# Fitting an antibody to a Spiroplasma pentapeptide repeat protein

A short strand, the helix that follows it and a few nearby loops made up the surface this antibody Fv covered. The target was a pentapeptide repeat-containing protein from Spiroplasma citri.

Target sequence: MDLEDADLRDAKLQGTDLSFVDLQGTYLRWANLSFANLRDAKLQEAKLQDVEITRQQLDQLTVIEEEL

Starting antibody: VH: QVQLLESGGKLVKPGGSLRLSCAASGFTFSDYGMIWIRQAPGKGLEWISYISLSGDSTIYADSLMGRFTISRDNAKNSLYLQMNSLRTEDTAVYYCAREPVFSLGPPPTVKDFYHWGQGTLVTVSS VL: DIVMTQSPLSLPVTPGEPASISCRSSQSLLLSNGYNLLEWYLQKPGQSPQLLIYLASNRNSGVPDRFSGSGSGTDFTLKISRVEAEDAGVYYCMQALEYPYTFGGGTKVEIK

Backbone model:
Amino acid sequence: MDLEDADLRDAKLQGTDLSFVDLQGTYLRWANLSFANLRDAKLQEAKLQDVEITRQQLDQLTVIEEEL
Amino acid sequence: QVQLLESGGKLVKPGGSLRLSCAASGFTFSDYGMIWIRQAPGKGLEWISYISLSGDSTIYADSLMGRFTISRDNAKNSLYLQMNSLRTEDTAVYYCAREPVFSLGPPPTVKDFYHWGQGTLVTVSS
Amino acid sequence: DIVMTQSPLSLPVTPGEPASISCRSSQSLLLSNGYNLLEWYLQKPGQSPQLLIYLASNRNSGVPDRFSGSGSGTDFTLKISRVEAEDAGVYYCMQALEYPYTFGGGTKVEIK
């Protein structure tokens, strides 16, 4: 599934299967990704500020180094 | 306010069975993974089981495999622990807890922290 | 399983004095992004545990600033700069890197 550059701000995606999804450049600010399966998802340049996650997802989701 | 209330703890003979309940309120129960943790009298804390939002995925501490079953009923906002073949070593206060959620940002912050119930005492004795 | 080792087991402290608790893990808790999946809890008598520190060094909301966490990798420390009577209880470290989550054996802080 290809969601590159999509607008998913505030999306309720908790517990969903997003494995192998192309999320490059996706607008995800305030989305709920907690408990979602993000295995091998592409997250380069995704806008992840204030995204809700679990502890287990911290290793998968690199902190964004862009200026905010 | 987030509340978790465990119930069902009592005295049970070795080899017996017991079902614990955890009633949840103050949050959308179906949006969170849930956990059971126990503490034997005078001892430390032991994580024992996890269940996913829908109940489709479960994880158990290896030492408890096969004897305990975690389940949930999202319509009733309730978490359960079915304990079978109880041993004296299972004597403990049992806590239910909500898996925490973080808000990702530099730095990550706890949005919905580990919230624990007050516990229910299970005593396994002859 | 990751083994968590706390010291000391018992820590009598005079009110107003500092306290320091050590926690060591059998494996590194450091993530590639620089965060450590280490938490500190306080269990006051008759109560359930309450979160003090997450990610090794971040205070939970409502936790006084006299509590501080430090360390990285395998060695972690909780410090209380000036112990107060309400700080009495058992302190636990916990690793949250992998299931099963495991706790240190606890440090009982007693007010003399």
């Amino acid at each position: 599934m290809d969601l590159e550059d999509a607008d998913l701000r505030d999306a309720k995606l908790q517990g969903t299967d997003l494995s192998f999804v192309d999320l490059q450049g996706t607008y995800l600010r305030w989305a709920n990704l907690s408990f979602a399966n993000l295995r091998d998802a592409k997250l380069q340049e995704a806008k992840l500020q204030d995204v809700e996650i679990t502890r287990q997802q911290l290793d998968q989701l690199t902190v964004i180094e862009e200026e905010l | 306010q987030v509340q978790l209330l465990e119930s069902g703890g009592k005295l049970v003979k070795p080899g017996g069975s017991l079902r614990l309940s955890c009633a949840a309120s103050g949050f959308t129960f179906s949006d969170y993974g849930m956990i059971w943790i126990r503490q034997a009298p005078g001892k430390g804390l032991e994580w024992i089981s996890y269940i996913s939002l829908s109940g489709d995925s479960t994880i158990y501490a290896d030492s408890l495999m096969g004897r305990f079953t975690i389940s949930r009923d999202n319509a009733k906002n309730s978490l359960y622990l079915q304990m079978n073949s109880l041993r004296t070593e299972d004597t403990a206060v049992y806590y239910c807890a909500r898996e925490p959620v973080f808000s990702l940002g530099p730095p990550p912050t706890v949005k919905d922290f580990y919230h624990w119930g007050q516990g229910t005492l299970v005593t396994v004795s002859s | 399983d990751i083994v968590m080792t706390q010291s000391p087991l018992s820590l009598p402290v005079t009110p107003g004095e500092p306290a320091s608790i050590s926690c060591r893990s059998s494996q590194s808790l450091l993530l590639s992004n620089g965060y450590n999946l280490l938490e500190w809890y306080l269990q006051k008598p008759g109560q359930s545990p309450q979160l003090l520190i997450y990610l090794a060094s971040n205070r939970n909301s409502g936790v006084p600033d006299r509590f501080s966490g430090s360390g990285s990798g395998t060695d972690f420390t909780l410090k209380i700069s000036r112990v107060e009577a309400e700080d009495a209880g058992v302190y636990y470290c916990m690793q949250a890197l992998e299931y099963p989550y495991t706790f240190g054996g606890g440090t009982k802080v007693e007010i003399k």

Every structure and shift in binding here was computed, not measured. Antibody residues carry a VH or VL label and are numbered sequentially along each chain.

At the start, CDR-H3 formed backbone hydrogen bonds with target D50, V51 and I53. Target R55 made salt bridges to VH E99 and VL E39, while the VL loops covered the helix. Each mutant was built on the best design so far, called the template, and compared with it.

## VL L37W

VL L37, in CDR-L1, rested against target R55. The prediction for tryptophan here was that binding went down. No reliable pose emerged, so crowding by the large ring was only a guess.

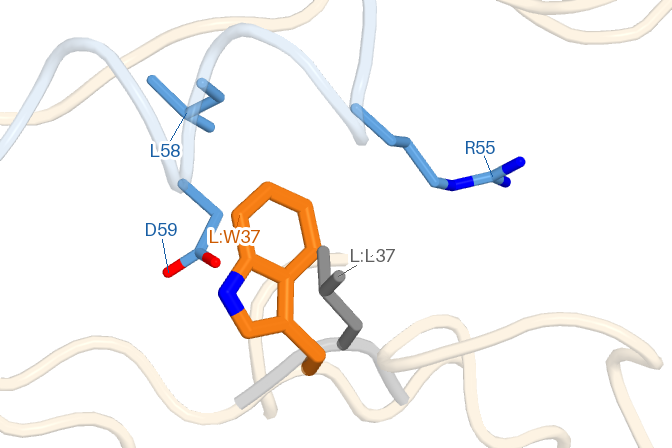
VL L37W near target R55, L58 and D59, with the old side chain gray, the new one orange and target residues blue. Only one of the repeated predictions is pictured each time, with dashes for its possible hydrogen bonds; the text goes by what most predictions agree on, which may be fewer bonds.

## VH F102L

VH F102, in CDR-H3, paired its backbone with target I53 and touched R55. With leucine, predicted binding was better, and this mutant became the template. Both contacts survived, while VL Y35 reached target L58 and VL L97 gained a backbone hydrogen bond to Q56. The smaller side chain may have let VL settle closer.

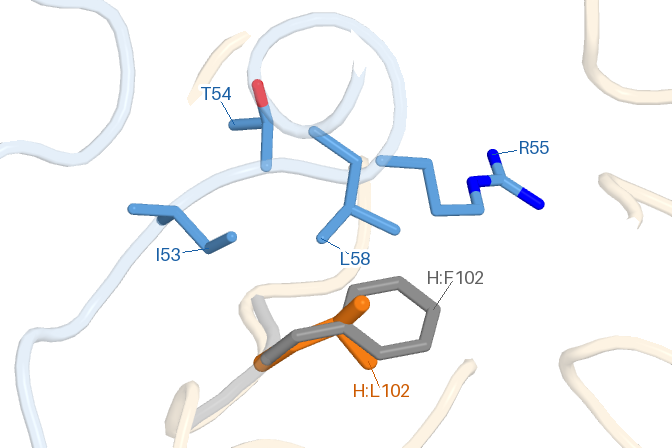
VH F102L beside target I53, T54, R55 and L58.

## VH V101I + VH P108K + VL Y35N

VH V101 lay against target S34, F35 and E52, VH P108 had no stable contact, and VL Y35 touched L58. When the three changes entered the template, modelled binding declined. VH I101 and VL N35 kept the same partners and VH K108 grazed target L58, but VL Y101 stopped packing against R55. No single change could be blamed.

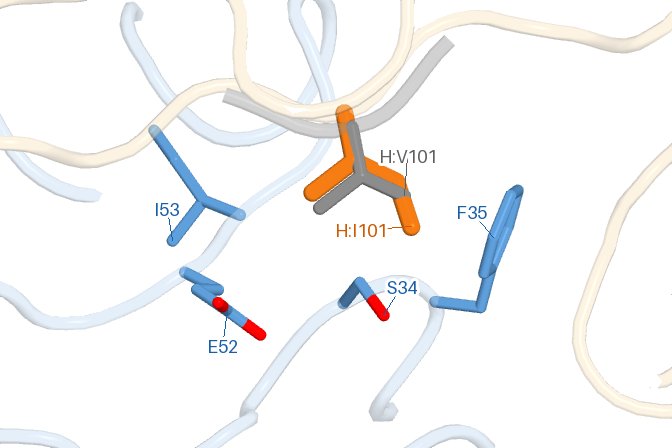
VH V101I with target S34, F35, E52 and I53.

## VH S103T

VH S103, in CDR-H3, only brushed target D50, V51 and E52. Threonine left predicted binding about where it was. It leaned on target D50, whose backbone hydrogen bond moved from VH G105 to VH L104, apparently an even trade.

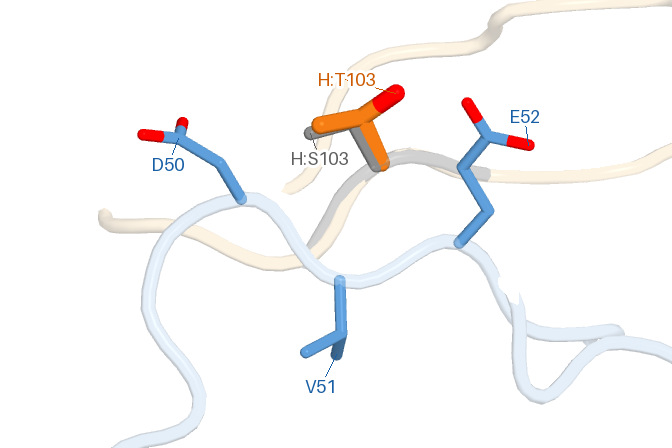
VH S103T beside target D50, V51 and E52.

## VL L97Q

VL L97 hydrogen-bonded to target Q56 through its backbone. Glutamine at this CDR-L3 position made little difference to computed binding. The bond persisted, probably because it did not rely on the side chain.

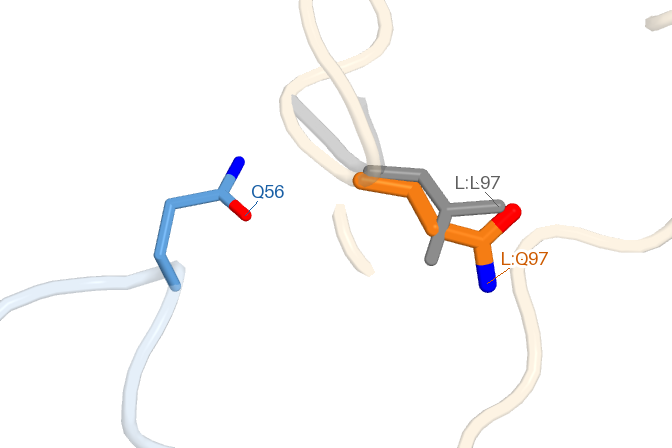
VL L97Q near target Q56.

## VL L31F

VL L31, in CDR-L1, sat against target L58 and D59. For phenylalanine, the predicted verdict was unfavorable. The ring kept only D59, and VH G105 lost its backbone bond to target D50. An aromatic group may have been too bulky beside the helix.

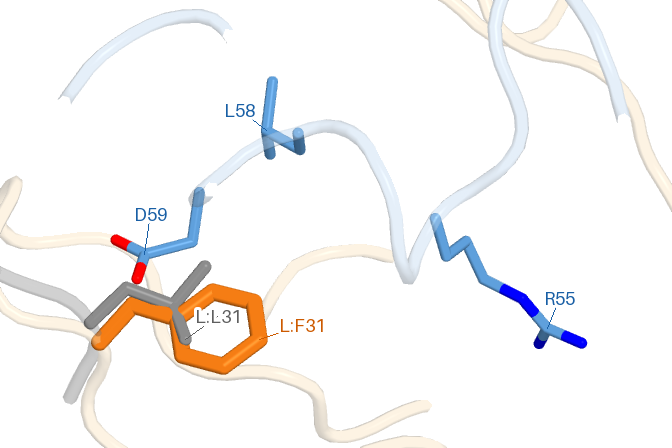
VL L31F with target R55, L58 and D59.

## VH P107R

VH P107, in CDR-H3, made no lasting contact with the target. The computed call for arginine was weaker binding. It found no steady partner either, though contacts shifted around target D50 and Q56. Proline's rigidity may have helped shape the loop.

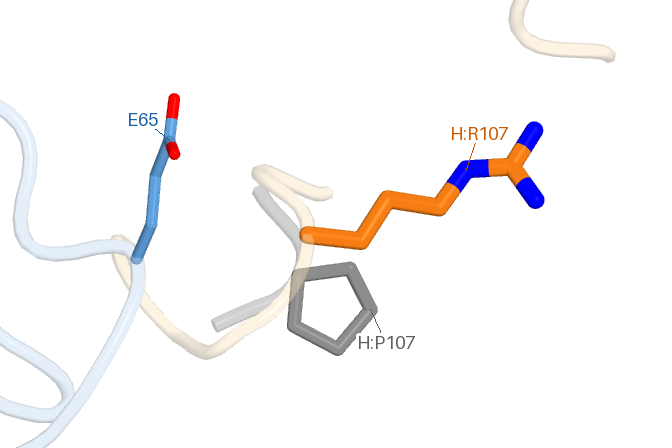
VH P107R and target E65.

## VH P100L

VH P100, also in CDR-H3, pressed against target R55. With leucine, predicted binding was far better, making this the new template. Unlike proline, leucine has a backbone NH, which may explain its new backbone hydrogen bond with R55. Neighboring adjustments probably mattered too: VH E99 now touched target T54, and VL Y99 and Y101 packed against Q56, although two hydrogen bonds to Q56 disappeared.

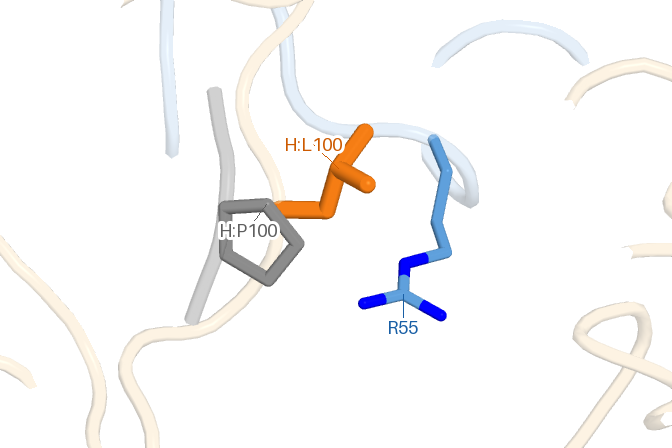
VH P100L beside target R55.

## VH D31S + VH L104Q + VL Y99F

VH D31, in CDR-H1, hydrogen-bonded to target Q14, VH L104 nestled against V51 and I53, and VL Y99 touched Q56. When these changes were introduced, modelled binding fell sharply.

VH S31 kept the hydrogen bond but lost its packing, and VL F99 let go of target Q56. VH Q104 retained its neighbors and added target D50, L61 and V63. Putting a polar amide among hydrophobic residues may have been costly, but that change was not tested alone.

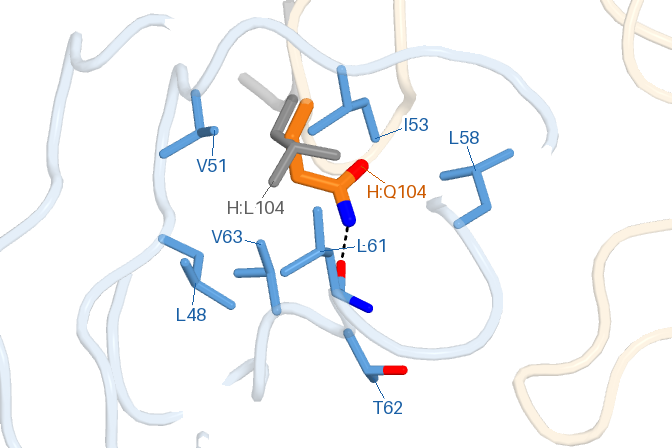
VH L104Q among target V51, I53, L61 and V63.

## VL S32M

VL S32, in CDR-L1, skimmed target T62. Methionine left predicted binding essentially as it was. It made fuller contact with T62 while VH P106 lost target Q49, perhaps cancelling any gain.

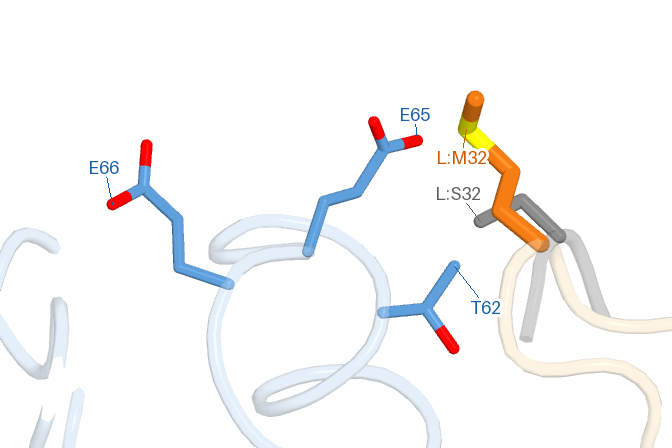
VL S32M near target T62, E65 and E66.

## VL S32P + VL L97I + VL Y101A

VL S32 and L97 lightly touched target T62 and Q56, respectively, while VL Y101 in CDR-L3 lay against R55 and Q56. This trio of changes greatly weakened computed binding. VL P32 still grazed T62, but VL I97 and A101 had no stable contacts, and target R55 lost two hydrogen bonds to VH. Removing the tyrosine ring was a plausible but unproven cause.

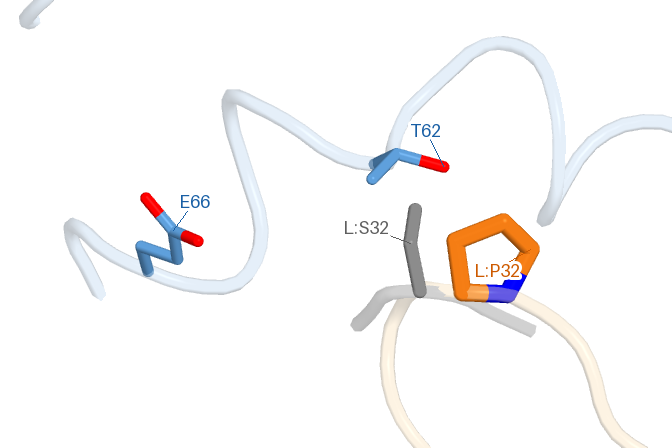
VL S32P with target T62 and E66.

## VH S103N + VL L31D + VL N33S

VH S103 sat loosely by target D50, VL L31 touched L58 and D59, and VL N33 hydrogen-bonded to T62 and the L58 backbone. The predicted verdict on this combination was favorable, and all three changes joined the template.

VH N103 packed against target D50 and hydrogen-bonded to its backbone. VL D31 kept only D59, and VL S33 only the L58 bond. VL S32, A96 and L97 gained hydrogen bonds to the helix, which perhaps helped offset two lost between VH and target R55, including that of VH L100.

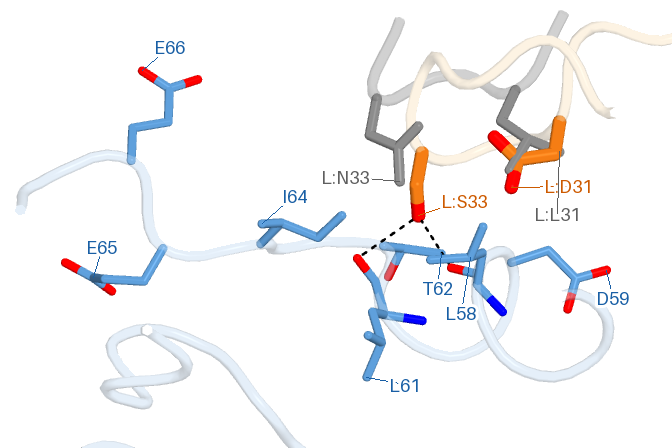
VL N33S and VL L31D near target L58, D59 and T62.

## VL Y99F

VL Y99, in CDR-L3, now scarcely reached target Q56. The call for phenylalanine was that predicted binding stayed flat. The ring settled against Q56, suggesting that the hydroxyl was dispensable.

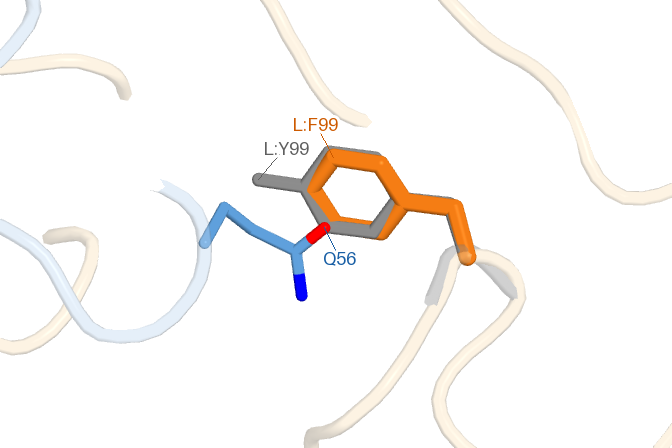
VL Y99F beside target Q56.

## VH Y50G + VL S32A + VL A96M

VH Y50, in CDR-H2, grazed target F35, VL S32 bonded to the D59 backbone, and VL A96 contacted R55 and Q56. Under these changes, modelled binding was far worse. Without a trustworthy pose, contacts could not explain why. A cavity left by glycine and crowding by methionine were both possible.

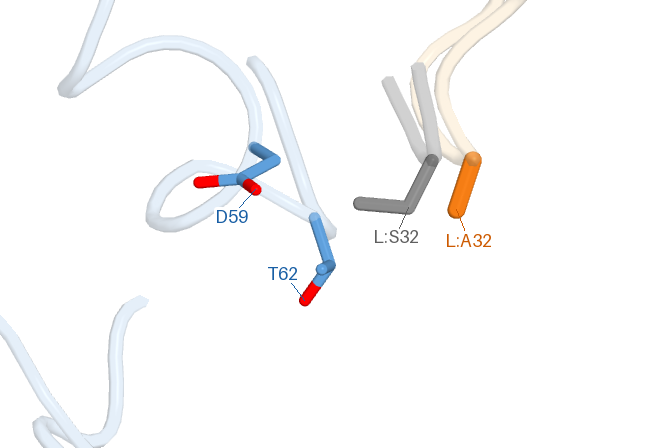
VL S32A near target D59 and T62, with the mutant laid onto the template's pose.

## VH N103S

This change restored serine where VH N103 had held the backbone of target D50. When it entered the template, predicted binding declined, so asparagine stayed. Serine made only glancing contacts. Asparagine's longer amide probably reached a hydrogen bond that serine and threonine both missed.

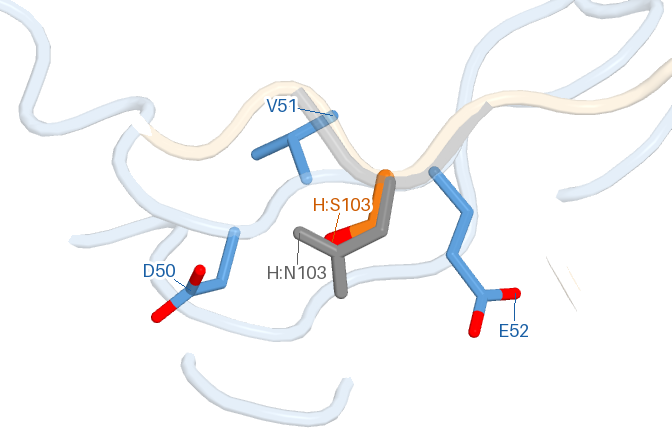
VH N103S beside target D50, V51 and E52.

## The final design and what the target favored

The best design carried VH P100L + F102L + S103N and VL L31D + N33S. It was predicted to bind far better than the start, with a confidently modelled interface.

Final antibody: VH: QVQLLESGGKLVKPGGSLRLSCAASGFTFSDYGMIWIRQAPGKGLEWISYISLSGDSTIYADSLMGRFTISRDNAKNSLYLQMNSLRTEDTAVYYCARELVLNLGPPPTVKDFYHWGQGTLVTVSS VL: DIVMTQSPLSLPVTPGEPASISCRSSQSLLDSSGYNLLEWYLQKPGQSPQLLIYLASNRNSGVPDRFSGSGSGTDFTLKISRVEAEDAGVYYCMQALEYPYTFGGGTKVEIK

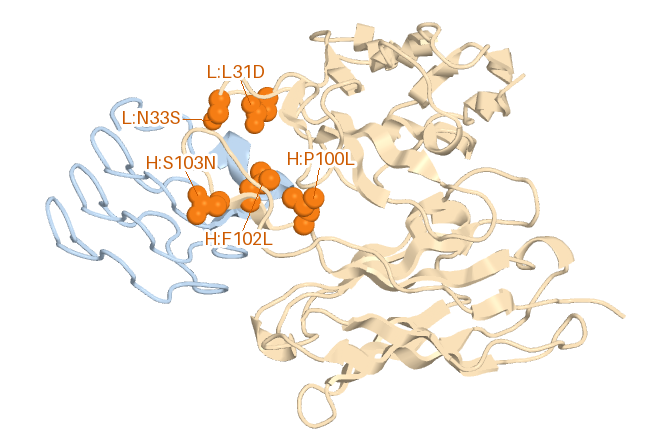
The final complex, with the target pale blue, the antibody pale orange and side chains that differ from the start as orange spheres.

The predictions favored a CDR-H3 that paired its backbone with target D50, V51 and I53, with leucine at VH 100 and 102 and asparagine at VH 103. Each of those residues was supported by a single change. The best model also held target R55 between two acids, VH E99 and VL E39, and met the helix backbone with small polar residues at VL 32 and 33.

Combined changes suggested, less firmly, keeping VH 104 hydrophobic, VL 101 aromatic and VL 96 small. VL 97 and 99 tolerated substitution. The predictions argued against bulky aromatics at VL 31 or 37, and against trading the proline at VH 107 for arginine.